# Side-chain changes in a minibinder against a bacterial UPF0102 protein

## The starting design and its site

The starting design was an 85-residue helical minibinder, modelled with its first and third helices against the bacterial UPF0102 protein SAMN05216537_101146. All structures and binding effects described here were predicted by computation, and none was measured.

Target sequence: MNKRQLGQENEYLALKYLTDKGYKIIKRNYRCKLGEIDLIAKKNNRIIFIEVKYRSNSRYGNSIEAVNKRKQQVIRQVARYYLLTNYHSLEIPISFDVIGIDKDKITHIENGF

Starting binder sequence: DEESEAEERARIIRYFRQVFELYYEVMGAEEYEKYKRIFERLFERLRRASPPAAREFYDRFSDDVLDLLAYGDDEALRKLLRLVQ

Computed backbone of the complex, before any changes:
């Protein structure tokens, strides 16, 4: 199984988790010239931009690998492009979340960055 | 009323300022200077426009301005400037 197929399966698990928790999924694999966001969801009038990661083979046990600063910057820029395109304003309540997947175990870090 | 219309124009100007600020952050200083005067002229015209004219420009061109940022097309930007006149 290649990395793209594994990523798609992990996104599917994240989708199910979010739907079960009452999130409304708005976009999957959102792309623009500035970059990509794995999932965009809505809950409680808040737009949630989500990076999905699966656990790296790390000696730190069950830790979710942090989103590096460069990727955080890209996600924030893509998020602003999304908000301007779809809501014509940056004054929308938002969150940047991380969902970590270890086999079937989901870890959801709200406001992870 | 007149105050509501003035507030609407202010919101439209703020939208384009937010687009401009994203552009500055993404493109860097050298590319930004290439478009700086064009955006300054856009803001000047929007500030002087009647609220209905500003709303019409926003309704017709807000997505086009965002697309210019994404693609950096000088010809499309010049066309947009002519429409702001």
């Amino acid at each position: 199984m290649n990395k793209r197929q594994l990523g798609q399966e992990n996104e599917y698990l994240a989708l199910k988790y979010l739907t079960d928790k009452g999130y409304k999924i708005i976009k999957r694999n959102y792309r623009c010239k500035l970059g990509e966001i794995d999932l965009i969801a809505k809950k409680n009038n808040r737009i949630i931009f989500i990076e999905v990661k699966y656990r790296s083979n790390s000696r730190y046990g069950n830790s979710i690998e942090a989103v590096n600063k460069r990727k955080q910057q890209v996600i924030r820029q893509v998020a602003r492009y999304y908000l301007l395109t779809n809501y014509h304003s940056l004054e929308i309540p938002i969150s940047f979340d991380v969902i970590g997947i270890d086999k079937d175990k989901i870890t959801h870090i709200e406001n992870g960055f | 009323d007149e105050e509501s219309e003035a507030e609407e124009r202010a919101r439209i100007i703020r939208y384009f300022r937010q687009v401009f600020e994203l552009y500055y952050e993404v493109m860097g200083a050298e590319e930004y200077e290439k478009y700086k005067r064009i955006f300054e002229r856009l803001f000047e015209r929007l500030r002087r426009a009647s609220p209905p004219a500003a709303r019409e420009f926003y309704d017709r061109f807000s997505d086009d301005v965002l697309d210019l940022l994404a693609y950096g097309d000088d010809e499309a930007l010049r066309k947009l400037l002519r429409l702001v006149q």

The site consisted of a target helix and two nearby loops, one carrying Lys33 and Leu34 and the other His88 to Glu91. On binder helix 1, Tyr15 and Val19 lay against target Leu84, with Tyr15 also reaching target His88. Binder Leu22 rested among target Gln77, Arg80 and Tyr81, and binder Val26 met target Leu34. Binder Arg14 and Glu25 formed salt bridges with target Glu91 and Arg80, respectively, while binder Gln18 leaned on target Leu90 and hydrogen-bonded to its backbone.

On binder helix 3, Tyr58 lay against target His88 and shared a hydrogen bond with it. Binder Leu66 and Ala70 both contacted target Tyr81, and Leu66 also touched target Thr85. Each variant was compared with the working design, meaning the best design found up to that point.

## Helix 3 and the region around target Tyr81

Changing binder Ala70 to Leu improved the modelled interface. The alanine had touched target Tyr81, whereas the longer leucine reached target Leu34, pairing two aliphatic side chains. Elsewhere, binder Asp63 and Asp67 gained hydrogen bonds to target His88 and Tyr81, respectively. Binder Leu22 picked up target Leu84, and binder Leu66 lost target Thr85. The benefit may therefore have come from a small resettling of the binder as well as from the new hydrophobic contact. Leu70 was carried forward.

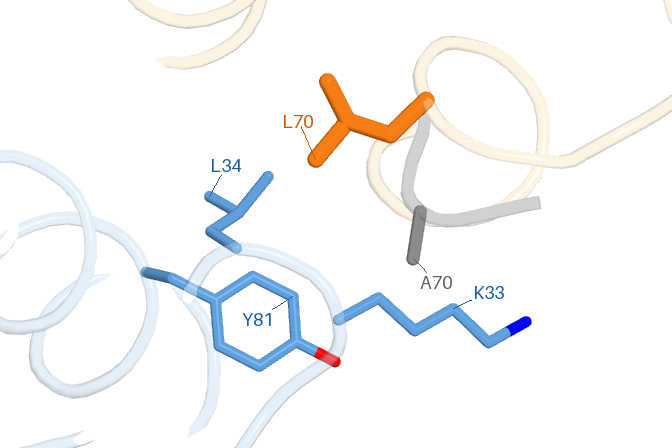
Binder Ala70 to Leu beside target Lys33, Leu34 and Tyr81, with the old side chain in gray, the new one in orange and the target's residues in blue. Throughout, dashed lines are the polar contacts of just the one model drawn; the text counts only contacts that most of the models share.

For binder Pro51 to Gly, the predicted effect was strongly negative. The proline, at the start of helix 3, had made no lasting contact with the target, yet the variant could not be placed on the target with confidence. Proline restricts the backbone and glycine frees it, so the change may have loosened the setting of the helix. Pro51 was retained.

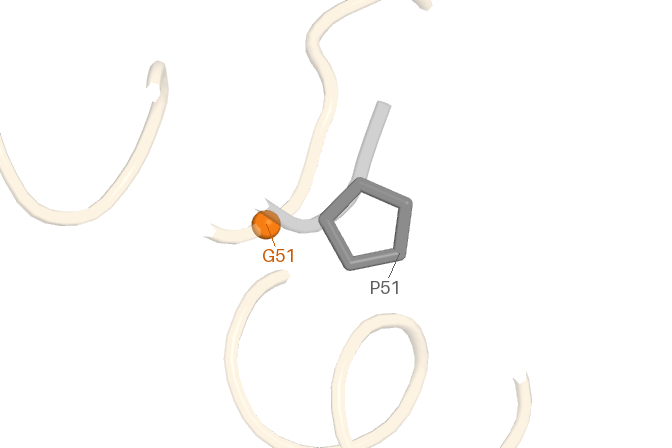
Binder Pro51 to Gly, with no target residue near enough to be drawn.

With binder Leu69 to Ile, the modelled interface deteriorated. Neither side chain engaged the target steadily, but the hydrogen bonds from binder Asp63 and Asp67 disappeared, as did the contact of binder Leu22 with target Leu84. Isoleucine branches close to the backbone and may have fitted less well within the binder, shifting helix 3. The working design kept Leu69.

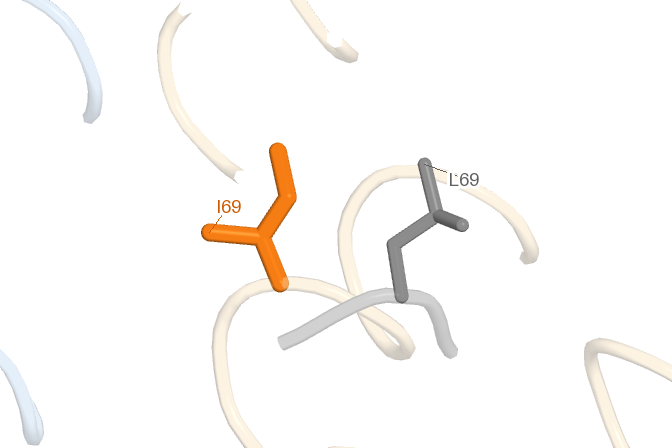
Binder Leu69 to Ile, with no target residue within drawing distance.

## The surface from target Arg80 to Leu90

Binder Tyr15 to Ser had a large negative predicted effect. The aromatic ring on helix 1 had spanned target Leu84 and His88, and with serine no reliable binding arrangement emerged. Serine keeps a hydroxyl group but has neither the reach nor the nonpolar surface of tyrosine, which probably left this patch uncovered. The change was discarded.

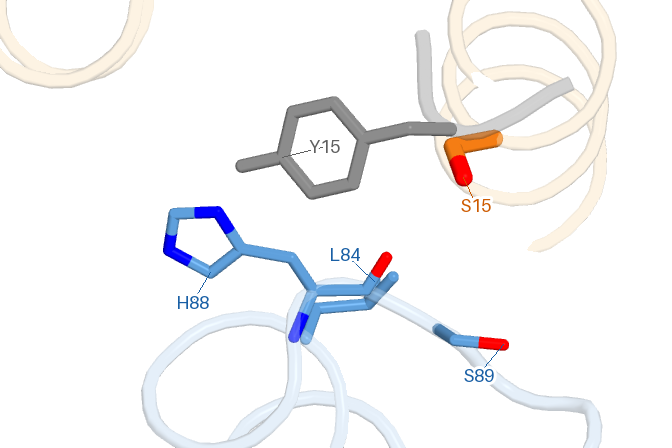
Binder Tyr15 to Ser, overlaid on the earlier design's pose, with target Leu84, His88 and Ser89.

When binder Tyr15 to Ser was combined with Arg47 to Glu and Tyr58 to Trp, the modelled interface deteriorated sharply. Both tyrosines had bordered target His88, while Arg47 on binder helix 2 had no regular target partner. The variant's position on the target was uncertain. The serine had been very damaging alone, so the result showed only that the charge reversal and the larger ring did not together compensate for it. None of these changes was kept.

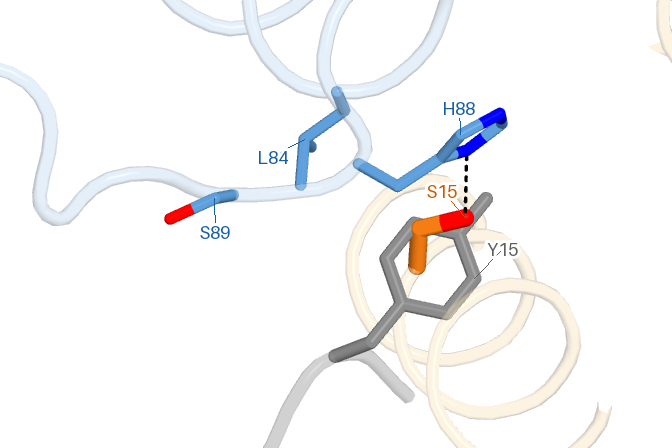
Binder Tyr15 to Ser in the combined variant, near target Leu84, His88 and Ser89.

A variant carrying binder Glu25 to Gln, Asp63 to Asn and Leu70 to Val gave a strongly negative predicted effect. In the working design, these residues had supplied the salt bridge to target Arg80, a hydrogen bond to target His88 and the contact with target Leu34. No dependable model of the new complex was obtained. The amides removed negative charges and valine shortened the hydrophobic reach, but their separate costs could not be told apart. The variant was dropped.

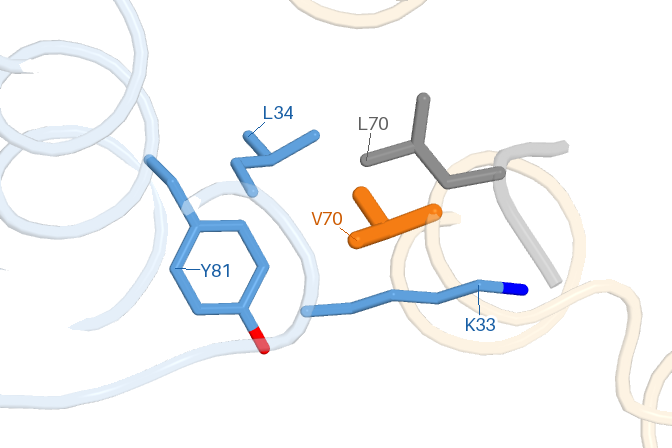
Binder Leu70 to Val, shown with target Lys33, Leu34 and Tyr81.

Changing binder Tyr15 to Asn made the modelled interface deteriorate severely. As with serine, the ring that had covered target Leu84 and His88 was gone, and the binder found no well-defined placement. The similar results with two small polar residues suggested that this position needed a broad, largely nonpolar side chain. Tyr15 stayed.

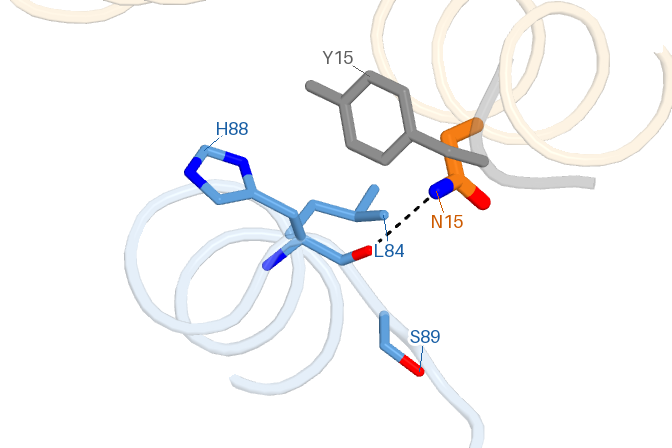
Binder Tyr15 to Asn beside target Leu84, His88 and Ser89.

Binder Gln18 to Met, Leu22 to Ala and Glu25 to Lys were made together on helix 1, and the predicted effect was markedly negative. The new complex was too uncertain to inspect, but the old contacts suggested reasons. Methionine could not reproduce glutamine's hydrogen bond to the backbone of target Leu90. Alanine removed most of a side chain that had lain against target Arg80, Tyr81 and Leu84, and lysine put a positive charge opposite target Arg80. Any of these could have contributed, and all were set aside.

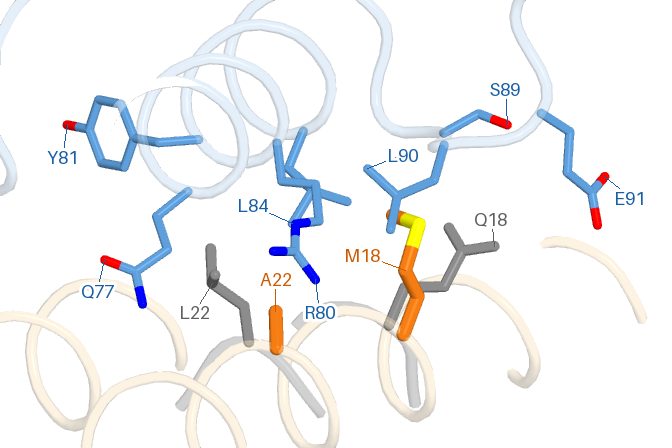
Binder Leu22 to Ala and Gln18 to Met, overlaid on the earlier design's pose, with target residues including Arg80, Tyr81, Leu84 and Leu90.

## Target His88, Leu84 and their surroundings

With binder Arg48 to Thr, Ala53 to Lys and Tyr58 to Phe, the modelled interface improved. Phenylalanine kept the ring contact with target His88 while giving up the hydrogen bond, so that bond appeared dispensable in this setting. Binder positions 48 on helix 2 and 53 on helix 3 had no persistent target contact before or after. Binder Glu25 gained a hydrogen bond to target Gln77, and binder Leu22 lost its contact with target Leu84. No single change could be credited, and all three entered the working design.

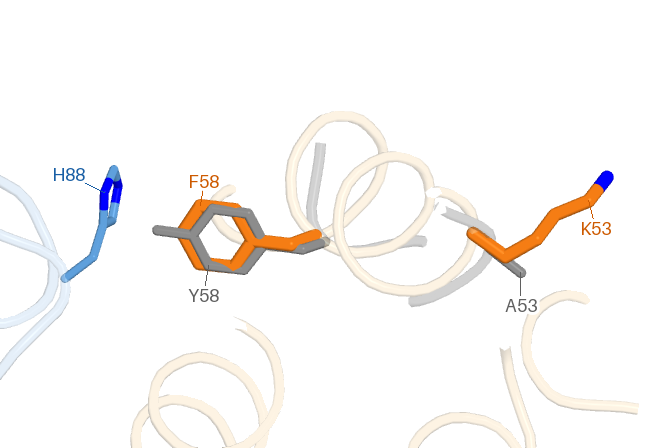
Binder Tyr58 to Phe and Ala53 to Lys, shown with target His88.

The predicted effect of binder Arg14 to Lys, Val19 to Asp and Tyr71 to Gln was strongly negative. Arg14 had paired with target Glu91, and Val19 had met target Leu84. Tyr71, on helix 3, had lain along target Lys33 and hydrogen-bonded to its backbone. The variant had no convincing bound position. Placing a charged aspartate against leucine was a plausible cause, although loss of the tyrosine may also have mattered. The working design was unchanged.

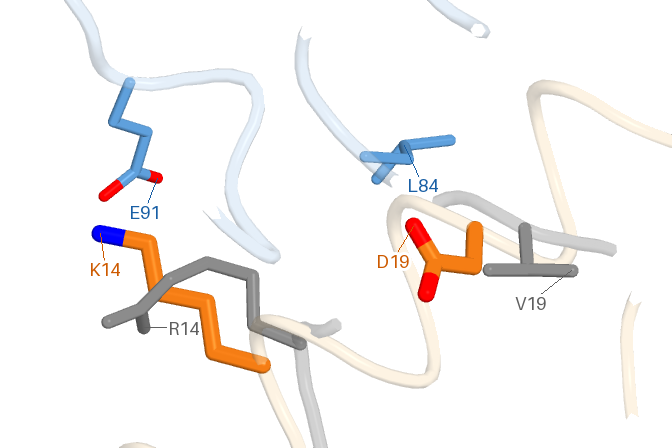
Binder Val19 to Asp and Arg14 to Lys, overlaid on the earlier design's pose, with target Leu84 and Glu91.

After binder Ser62 to Val, the modelled interface deteriorated greatly. The serine on helix 3 had only grazed target His88. Valine made fuller contact with it, while the hydrogen bond from binder Glu25 to target Gln77 was lost. These small differences did not explain the size of the effect, though the branched side chain may have crowded the histidine or suited the helix poorly. Ser62 was retained.

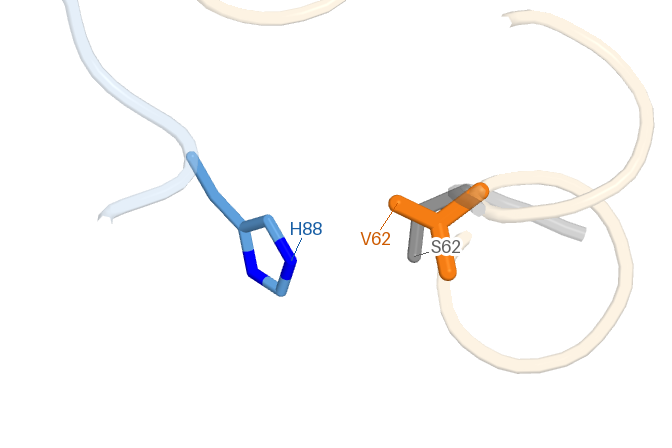
Binder Ser62 to Val next to target His88.

Combining binder Tyr15 to Ser, Arg55 to Glu and Tyr71 to Asp produced a large negative predicted effect. The variant lost one ring from target Leu84 and His88 and another from target Lys33, and its placement could not be established. Arg55 on binder helix 3 had not contacted the target consistently. The result matched every other replacement of Tyr15, so it revealed little about the two new acidic residues. The changes were not adopted.

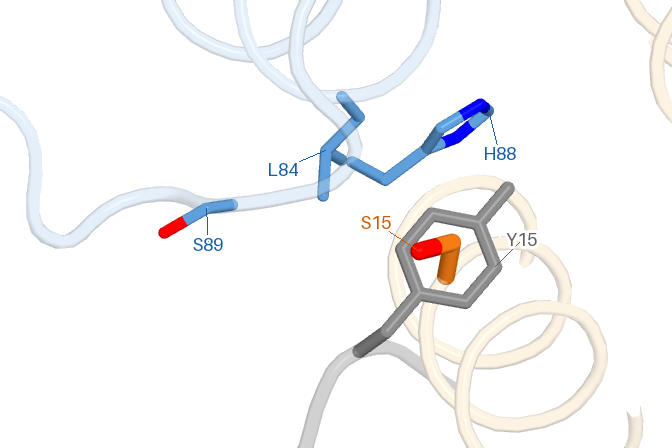
Binder Tyr15 to Ser in this combination, with target Leu84, His88 and Ser89.

For binder Val19 to Thr, the predicted effect was negative. Threonine resembles valine in shape but exchanges a methyl group for a hydroxyl, and it only brushed target Leu84. Binder Gln18 gained a hydrogen bond to target Glu91, but binder Arg14 lost its salt bridge to that residue, and binder Leu22 and Val26 lost contact with target Gln77. Like the earlier variant containing aspartate here, this pointed to a preference for a nonpolar side chain. Val19 was kept.

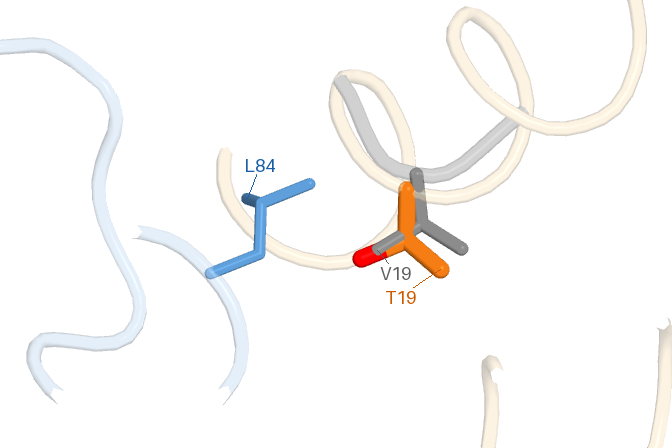
Binder Val19 to Thr beside target Leu84.

## The periphery of the interface

With binder Gln18 to Arg, Val26 to Phe and Leu70 to Asn, the modelled interface deteriorated sharply. Gln18 had engaged target Leu90, and Val26 had touched target Leu34 and Gln77. In this working design, Leu70 had rested on target Tyr81 and made a backbone hydrogen bond to target Lys33. The variant gave no trustworthy complex. The larger residues on helix 1 may have fitted poorly, and asparagine removed hydrophobic surface, but the causes were not separable. None of the changes was carried forward.

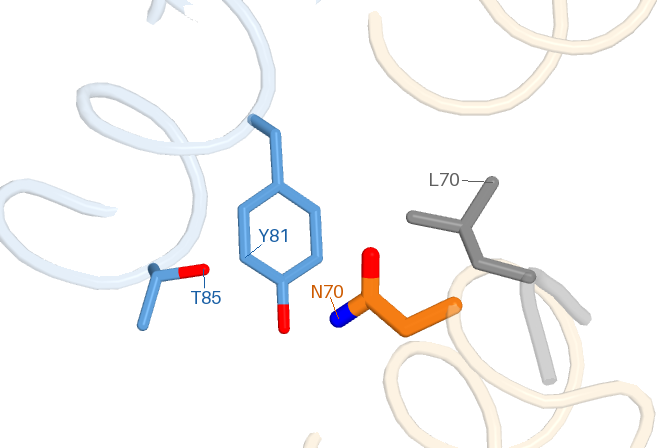
Binder Leu70 to Asn, overlaid on the earlier design's pose, with target Tyr81 and Thr85.

Binder Arg14 to Lys was essentially neutral in its predicted effect. Lysine preserved both the close contact and the salt bridge with target Glu91, suggesting that either long, positive side chain could serve. It also made this change an unlikely main cause of the earlier loss alongside Val19 to Asp and Tyr71 to Gln. With no clear gain, Arg14 remained.

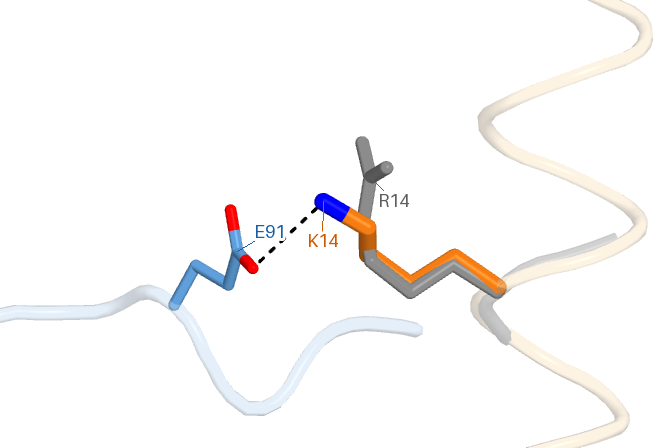
Binder Arg14 to Lys opposite target Glu91.

Changing binder Ala54 to Leu had a positive predicted effect. Neither residue at this helix 3 position was in steady contact with the target. Elsewhere, binder Ser62 settled against target His88, and binder Glu25 pressed against target Gln77 while binder Val26 lost that contact. Leucine may have filled space within the binder and adjusted its helices, although the contacts did not establish this. Leu54 joined the working design.

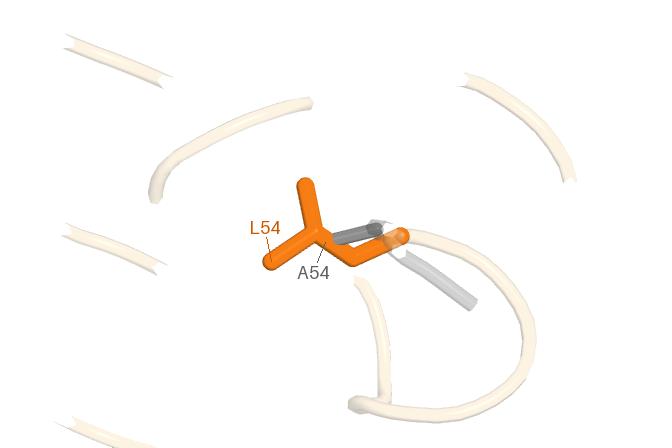
Binder Ala54 to Leu, with no target residue close enough to appear.

## The whole interface

The best design carried Arg48 to Thr, Ala53 to Lys, Ala54 to Leu, Tyr58 to Phe and Ala70 to Leu. Its modelled interface was greatly improved over the start and was predicted with confidence.

Final binder sequence: DEESEAEERARIIRYFRQVFELYYEVMGAEEYEKYKRIFERLFERLRTASPPKLREFFDRFSDDVLDLLLYGDDEALRKLLRLVQ

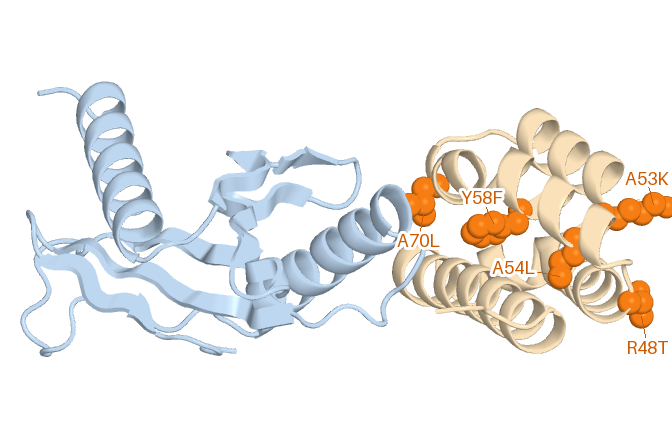
The whole final complex, with the target in pale blue, the binder in pale orange and the side chains that differ from the start as orange spheres.

The predictions favored a binder that covered target Tyr81, Leu84 and Leu34 with nonpolar side chains. The clearest evidence supported tyrosine at binder position 15, valine at 19 and leucine at 70. Binder Leu22, Val26 and Leu66 completed this surface, while the rings of Phe58 and Tyr71 met target His88 and Lys33, although none of these five was tested alone.

Around that surface, the favored design placed polar partners: binder Gln18 for target Leu90 and Glu91, binder Glu25 for target Gln77 and Arg80, and binder Asp63 and Asp67 for target His88 and Tyr81. Arginine and lysine served about equally at binder position 14, opposite target Glu91. Away from direct contact, the predictions preferred binder Pro51, Leu54 and Leu69, possibly as supports for the helices. They argued against small polar residues at binder position 15, added polarity at 19, glycine at 51, and the β-branched residues valine at 62 and isoleucine at 69.